Designing a minibinder against NusG

The target is the antitermination protein NusG from Coriobacteriia, or possibly one domain of it. NusG proteins associate with bacterial RNA polymerase and regulate transcription elongation.

Target sequence: MWYVVQVETGREKTACDDIKQAADDVLDECFVPQYLTGKRRPDGTWIPSKERLFPGYLICVTSQVDELADKLRRVRSLTKILGNDNAFIPLTEDERAWVQKVTQKDQRTVGESVGYMEDGKLVIVEGPLKGREDWVRKVNHRKRLAYLEMPMGGRTVRAQAGLQMVSKTQGKLLDREK

Starting binder, 65 residues: NEEEEDEELKEFLKNKEARIRKKAEEIIAKGNPSEEDIFSLMSLIRIFNEGLATYIKRQAKKAAQ

The two are predicted to dock like this:
């Protein structure tokens, strides 16, 4: 089963590595989901990069969540990084299925989507956000970002994901045209 | 640093190429591509070409040094 775990923001990678070291025998996987984005260099070129999909969270996959929780409580470095409740919040099947589908196992990185605006509505034609347009609250086409509100562990979380806005007629990226 | 950026760009290009290939295979399997299918494929190809041009320029600049 897949569980969301809250950690101190900025410590996600460290917590993930420490969890694996302390509890590898009861873990199928522990990872920090990322999304593909980029930075524009001063010369105008776009260089891809990765950012945390859910800042302050990581995912543990285990069939032995009670044993995992016991092992992690014994590790003092993790006690400082994990949230006060140290809760393992199970993902719903729909949440798990989406994350598993879009975060290919060896990268755990959500790829970019491609979309355009039609009659004031976002149309996504390719990528992980296709069929999930109702999660998108705002788009910044210059940064190639969609700002999302999505369900995760029985709550609504804020996330970001790559969204490449193109012209409907030519498929041209809009971040250079305005 | 530039070496990390180049590795990220290489990984990006590899992944985009795989998505293009998969999309093309899906279109071929349908046998009658829709307008949306062609637009999606062309959009992926354009994004790949932009990244490839960036990569080539960066490698050529390094070779000239």
């Amino acid at each position: 089963m897949w569980y969301v775990v809250q950690v101190e923001t900025g410590r996600e990678k460290t917590a993930c590595d420490d969890i694996k070291q302390a509890a590898d025998d009861v873990l199928d996987e522990c990872f920090v989901p990322q999304y593909l984005t980029g930075k524009r260099r001063p010369d105008g070129t776009w260089i891809p990069s990765k950012e945390r999909l859910f800042p302050g969270y990581l995912i543990c996959v285990t069939s032995q969540v009670d044993e995992l929780a016991d092992k992690l409580r014994r590790v003092r470095s993790l006690t400082k990084i994990l949230g006060n409740d140290n809760a393992f919040i199970p993902l719903t099947e729909d949440e798990r299925a989406w994350v598993q589908k879009v975060t290919q196992k060896d990268q755990r990185t959500v790829g970019e989507s491609v979309g355009y605006m039609e009659d004031g509505k976002l149309v996504i034609v390719e990528g992980p956000l296709k069929g999930r347009e109702d999660w998108v609250r705002k788009v910044n086409h210059r940064k190639r970002l969609a700002y999302l509100e999505m369900p995760m562990g029985g709550r609504t979380v804020r996330a970001q994901a790559g969204l490449q806005m193109v012209s409907k007629t030519q498929g041209k990226l809009l971040d250079r045209e305005k | 640093n530039e070496e990390e950026e180049d590795e990220e760009l290489k990984e990006f290009l590899k992944n985009k190429e795989a998505r293009i290939r998969k999309k093309a295979e899906e279109i071929i399997a349908k046998g009658n591509p829709s307008e949306e299918d062609i637009f999606s494929l062309m959009s992926l190809i354009r994004i790949f070409n932009e990244g490839l041009a960036t990569y080539i320029k960066r490698q050529a600049k390094k070779a000239a040094q």

The site is a mixture of strands and loops, including the target's Leu36 to Pro48, Glu112 to Lys130 and Gln164 to Arg176. The binder meets it with two helices. All structures and binding effects here are computed rather than measured, and they may be mistaken.

The first mutant is p.Phe12Met/p.Arg19Tyr, both in helix 1. The binder's Phe12 rests on target Leu36 and Pro48, and its Arg19 forms a salt bridge with target Glu126. Swap in this pair and the predicted binding is far weaker than at the start. No reliable bound arrangement emerges. Losing the aromatic ring, the charge pair or both could be responsible.

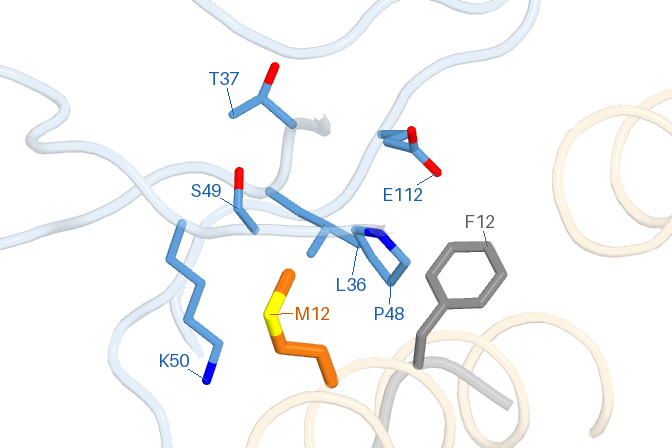
The p.Phe12Met replacement overlaid on the earlier pose near target Leu36, Pro48 and Glu112, with the old side chain gray, the new one orange and target residues blue. The close-ups each come from a single predicted structure, whose polar contacts are dashed; some don't hold up in repeat predictions, and the text doesn't count them.

In p.Glu5Gln/p.Asn15Gly, the binder's Glu5 starts out paired with target Arg41 and lying against target Ile47, while its Asn15 only grazes target Gln107. For this mutant, predicted affinity falls steeply relative to the starting design. Its placement is uncertain. Glutamine removes a charge and glycine tends to loosen helices, but their effects cannot be separated.

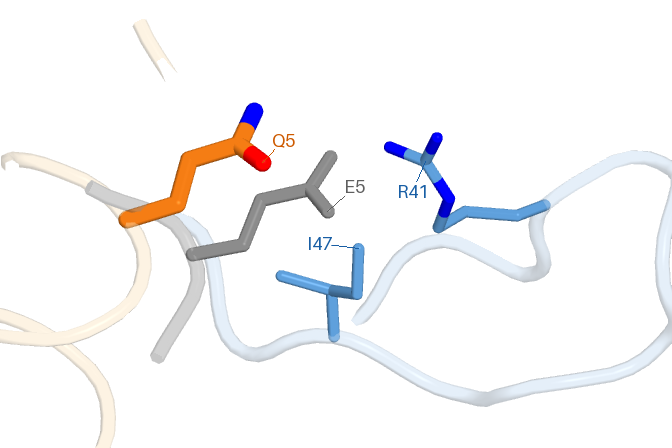
The p.Glu5Gln replacement beside target Arg41 and Ile47.

Next, p.Glu5Asp/p.Thr54Pro shortens the same acidic side chain and replaces binder Thr54, which touches target Thr45 from helix 2. Compared with the starting design, the computed binding is about equivalent. Asp5 keeps the Arg41 salt bridge but leaves target Ile47, and Pro54 still touches Thr45. These preserved contacts may explain the tolerance, although proline usually strains a helix. Neither replacement is kept.

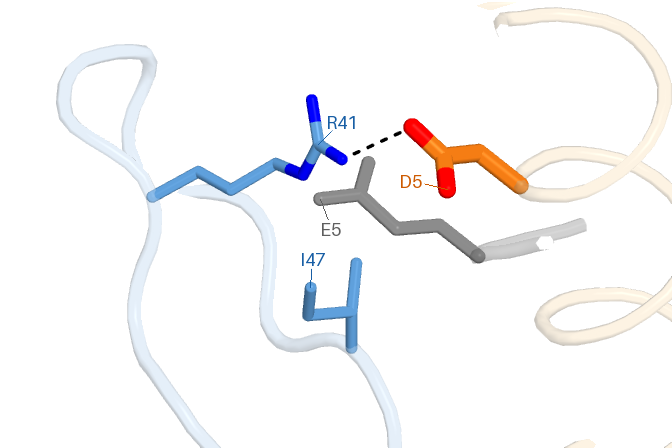
The p.Glu5Asp replacement beside target Arg41 and Ile47.

A single change, p.Thr54Ala, trims the binder threonine that lies against target Thr45. The predicted outcome is a decline from the starting design. The model finds no dependable pose, perhaps because a methyl group offers too little surface to this strand.

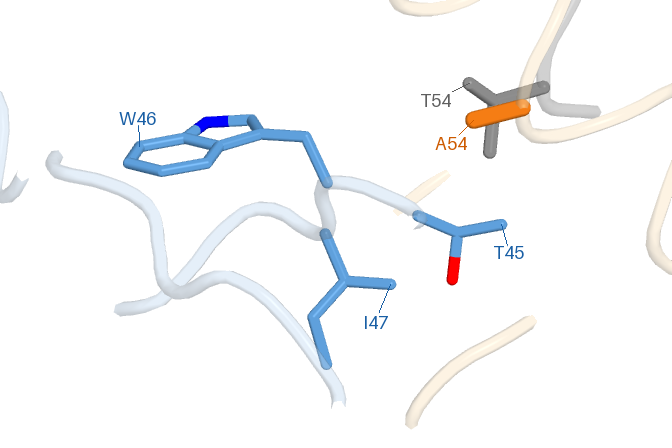
The p.Thr54Ala replacement near target Thr45, Trp46 and Ile47.

With p.Thr54Asn, an amide side chain takes over that contact with target Thr45. Swap it in and the design is predicted to be a far stronger binder. Asn54 touches target Thr45 and Trp46 and hydrogen-bonds to the Trp46 backbone. Binder Leu9 and Phe12 now reach Trp46 too, though some contacts elsewhere disappear, including the salt bridge from binder Glu50 to target Arg144. The amide probably has the right reach to anchor the strand's backbone. This becomes the best design so far.

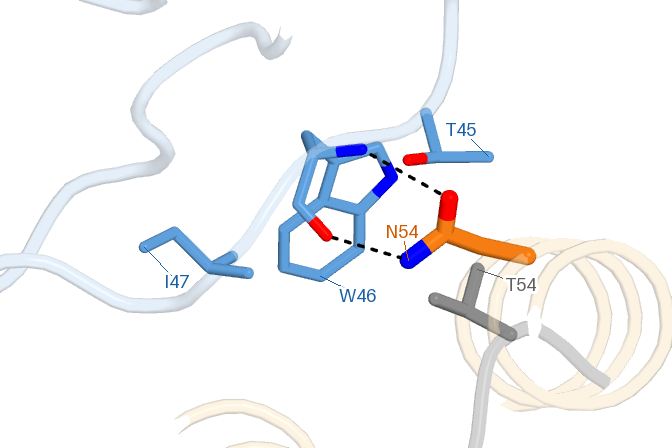
The p.Thr54Asn replacement near target Thr45, Trp46 and Ile47.

The mutant p.Asn54Trp puts an indole in place of the asparagine that touches target Thr45 and bonds to the Trp46 backbone. Here the expected affinity drops sharply relative to the best design so far. No convincing complex is found. The large ring presumably cannot reproduce the amide's close fit.

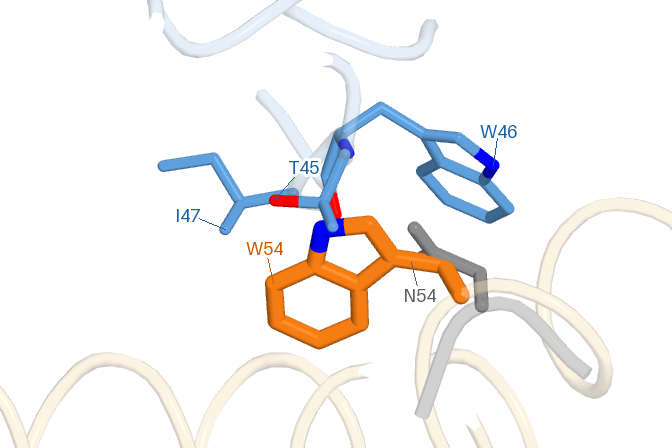
The p.Asn54Trp replacement overlaid on the earlier pose near target Thr45, Trp46 and Ile47.

In helix 1, p.Leu9Ile alters the binder leucine that rests on target Trp46 and Pro48. Against the best design so far, the prediction is worse. Ile9 touches target Ile47 and Pro48 but leaves Trp46, and binder Arg19 and Lys23 lose their salt bridges to target Glu126. The two side chains are equally large, so the likely cause is shape: isoleucine branches closer to the backbone.

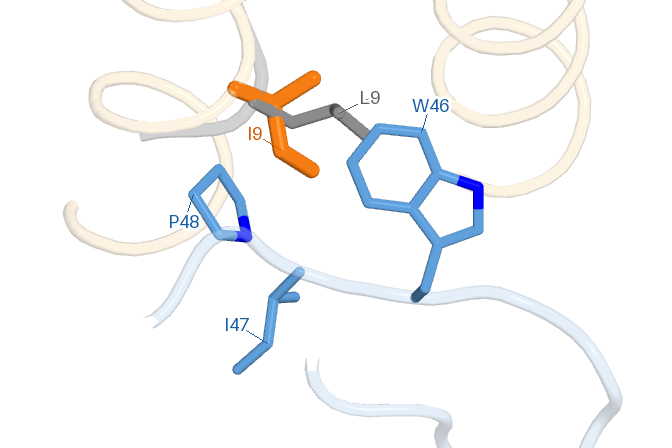
The p.Leu9Ile replacement near target Trp46, Ile47 and Pro48.

Another change, p.Asn54Tyr, exchanges the binder amide at target Thr45 and Trp46 for a phenol. The computed result is a large decline from the best design so far. The binder has no trustworthy placement. Tyrosine can form hydrogen bonds, but its hydroxyl probably sits too far out to stand in for the amide.

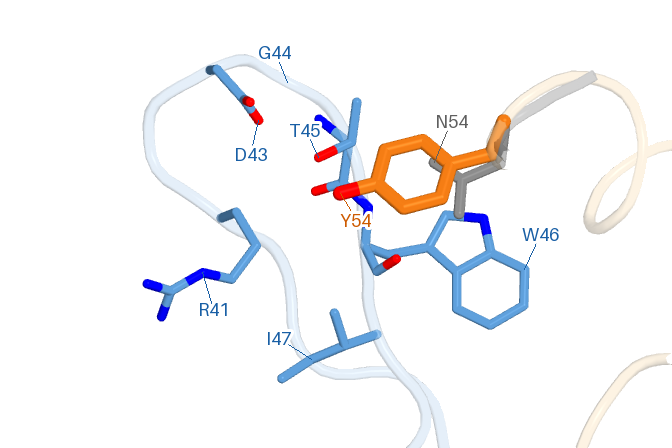
The p.Asn54Tyr replacement overlaid on the earlier pose near target Arg41, Thr45 and Trp46.

Both replacements in p.Glu36Tyr/p.Leu44Tyr lie in helix 2, where binder Glu36 pairs with target Lys130 and binder Leu44 leans on target Glu126. Swap in the two tyrosines and the modelled binding is much weaker than for the best design so far. The pose is unresolved. The lost charge pair, crowding by the rings or both may be to blame.

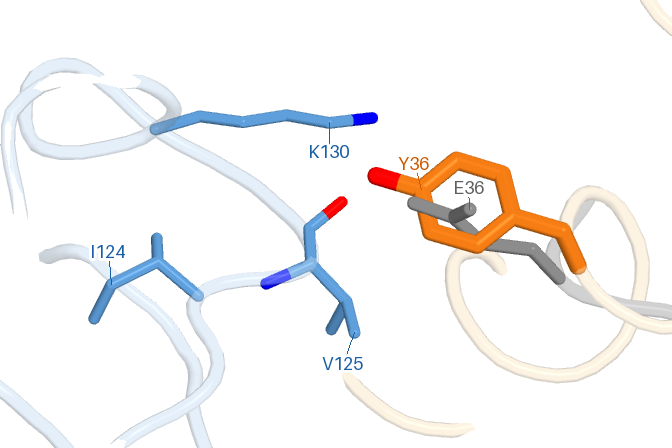
The p.Glu36Tyr replacement overlaid on the earlier pose near target Ile124, Val125 and Lys130.

The mutant p.Ile47Trp enlarges the binder isoleucine that sits among target Val114, Gln164 and Leu173. Its predicted affinity falls far below that of the best design so far. Trp47 keeps Val114 and Gln164 and reaches target Glu112 and Ser113, but leaves Leu173, while binder Glu50 lets go of target Trp46. The ring seems too large for this spot, so its added contacts may cost the surrounding fit.

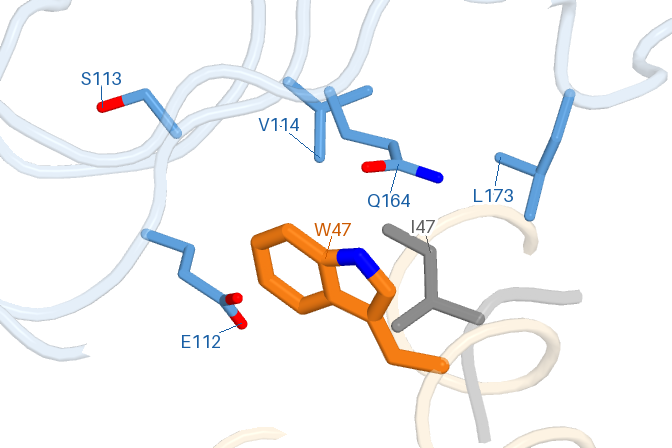
The p.Ile47Trp replacement among target Glu112, Ser113, Val114, Gln164 and Leu173.

In p.Glu5Asp/p.Lys57Leu, binder Glu5 again begins against target Arg41 and Ile47, and binder Lys57 only brushes target Thr45. Compared with the best design so far, the prediction is much worse. No reliable pose is obtained. Asp5 was tolerated earlier, which casts suspicion on Leu57, but that was in a different background and the contacts do not settle the matter.

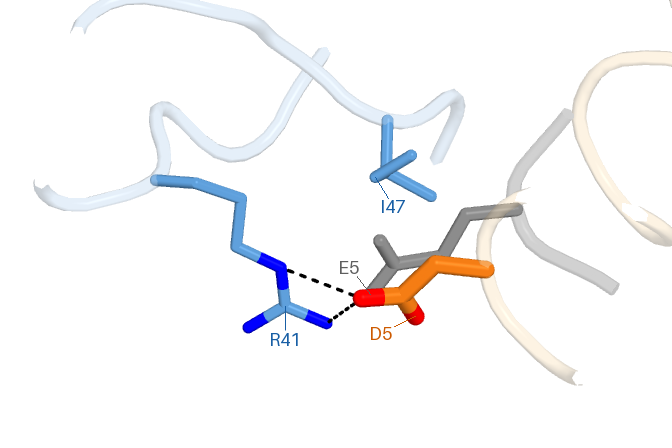
The p.Glu5Asp replacement beside target Arg41 and Ile47.

The pair p.Lys16Trp/p.Ser43Ala changes one residue in each helix. Binder Lys16 now makes only slight contact with target Glu112, as does binder Ser43 with target Val114 and Val166. The expected outcome is an improvement on the best design so far. Trp16 lies against Glu112 and Val114, Ala43 settles on Val166, and binder Arg19 bonds to the Glu112 backbone. Covering the valines with nonpolar groups plausibly outweighs the loss of salt bridges from binder Glu5 and Lys23. The replacements share the credit, and both are carried forward.

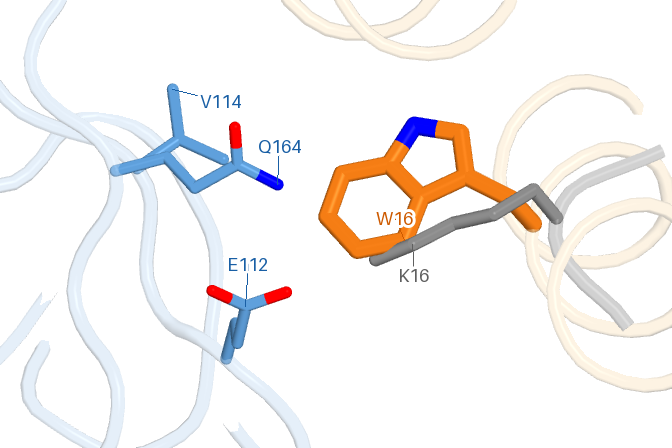
The p.Lys16Trp replacement near target Glu112, Val114 and Gln164.

In p.Met42Trp/p.Arg46Pro, the outgoing binder residues touch a target loop, Met42 at Leu174 and Arg46 at Gln170. Swap in this pair and predicted binding is weaker than for the best design so far. Trp42 finds no lasting contact, Pro46 touches target Gly171 and Lys172, and binder Leu9 and Phe12 lose target Trp46. Proline may distort helix 2, though the missing methionine contact could also matter.

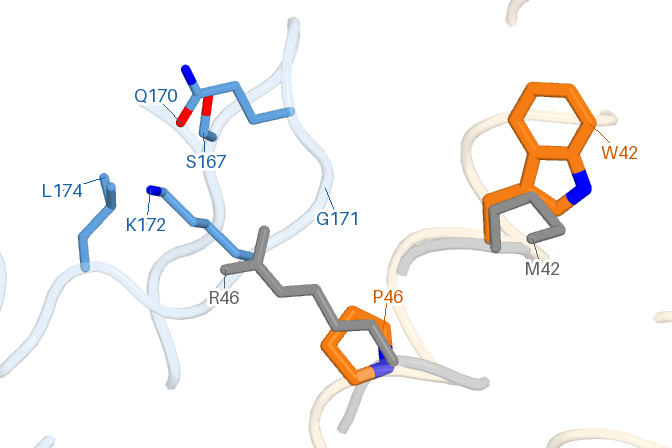
The p.Arg46Pro/p.Met42Trp replacements near target Gln170, Gly171, Lys172 and Leu174.

The replacement p.Asn54Tyr returns, now alongside Trp16 and Ala43, with binder Asn54 still touching target Thr45 and bonded to the Trp46 backbone. Computed affinity falls far below that of the best design so far. This time a pose is available: Tyr54 touches both residues, but its hydrogen bond goes to target Arg176. Binder Leu9 also loses Trp46, and Ala43 loses target Val166. This supports the inference that the backbone bond and compact fit are what make asparagine valuable.

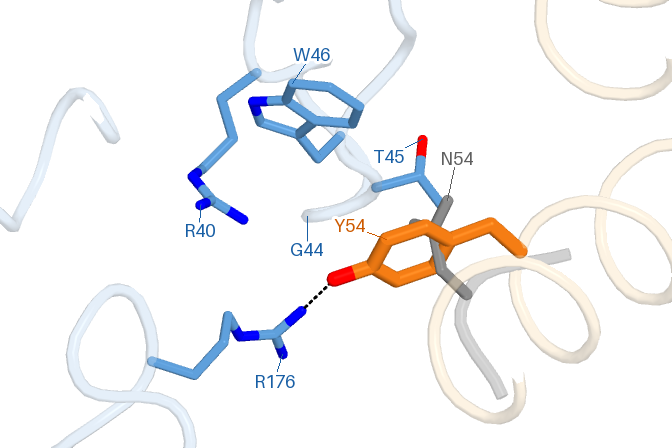
The p.Asn54Tyr replacement near target Thr45, Trp46 and Arg176.

The mutant p.Phe12Tyr adds a hydroxyl to the binder ring that rests on target Leu36, Trp46 and Pro48. Against the best design so far, the prediction is better. Tyr12 keeps that packing and adds hydrogen bonds to target Glu112, Arg144 and Gln164. The ring apparently stays on its nonpolar surface while the hydroxyl reaches polar neighbours. This replacement is kept.

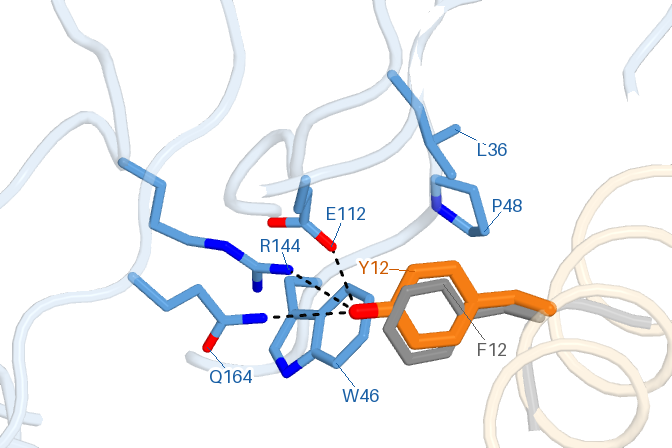
The p.Phe12Tyr replacement among target Leu36, Trp46, Pro48, Glu112, Arg144 and Gln164.

The best design overall is therefore p.Phe12Tyr/p.Lys16Trp/p.Ser43Ala/p.Thr54Asn. It is predicted to bind far better than the start, with a confidently modelled interface.

Final sequence: NEEEEDEELKEYLKNWEARIRKKAEEIIAKGNPSEEDIFSLMALIRIFNEGLANYIKRQAKKAAQ

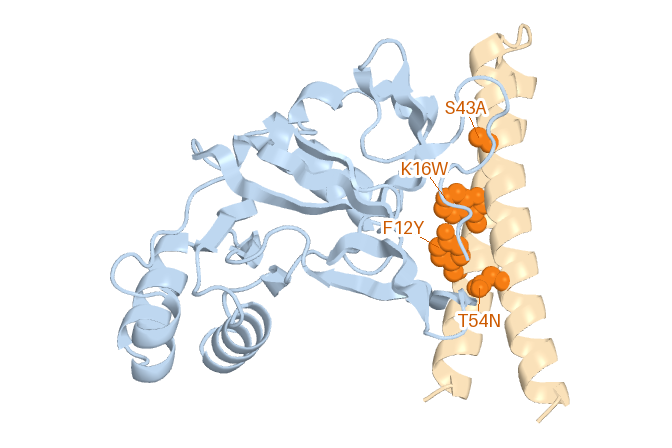
The whole final complex, with the target pale blue, the binder pale orange and side chains that differ from the start shown as orange spheres.

For this target, the predictions favor a binder that grips the strand around target Trp46. Asparagine at binder position 54 bonds to its backbone, leucine at 9 covers Trp46 and Pro48, and tyrosine at 12 combines ring packing with hydrogen bonds to target Glu112, Arg144 and Gln164. They also favor nonpolar cover for target Val114 and Val166, supplied by tryptophan at 16 and alanine at 43, tested only together, and by the medium-sized isoleucine at 47. Binder Phe39, against target Tyr116, Val125 and Val166, and binder Ser40, bonded to the Val125 backbone, also carry the interface but were never varied. The salt bridge from binder Glu36 to target Lys130 persists, although its worth was not isolated.

The predictions disfavor alanine or large rings at binder position 54, tryptophan at 47 and isoleucine at 9. Glycine at 15, proline at 46, leucine at 57 and tyrosines at 36 and 44 call for caution, though each appears only in a double mutant. Added bulk seems useful where a side chain falls short of the target, and costly where the fit is already close.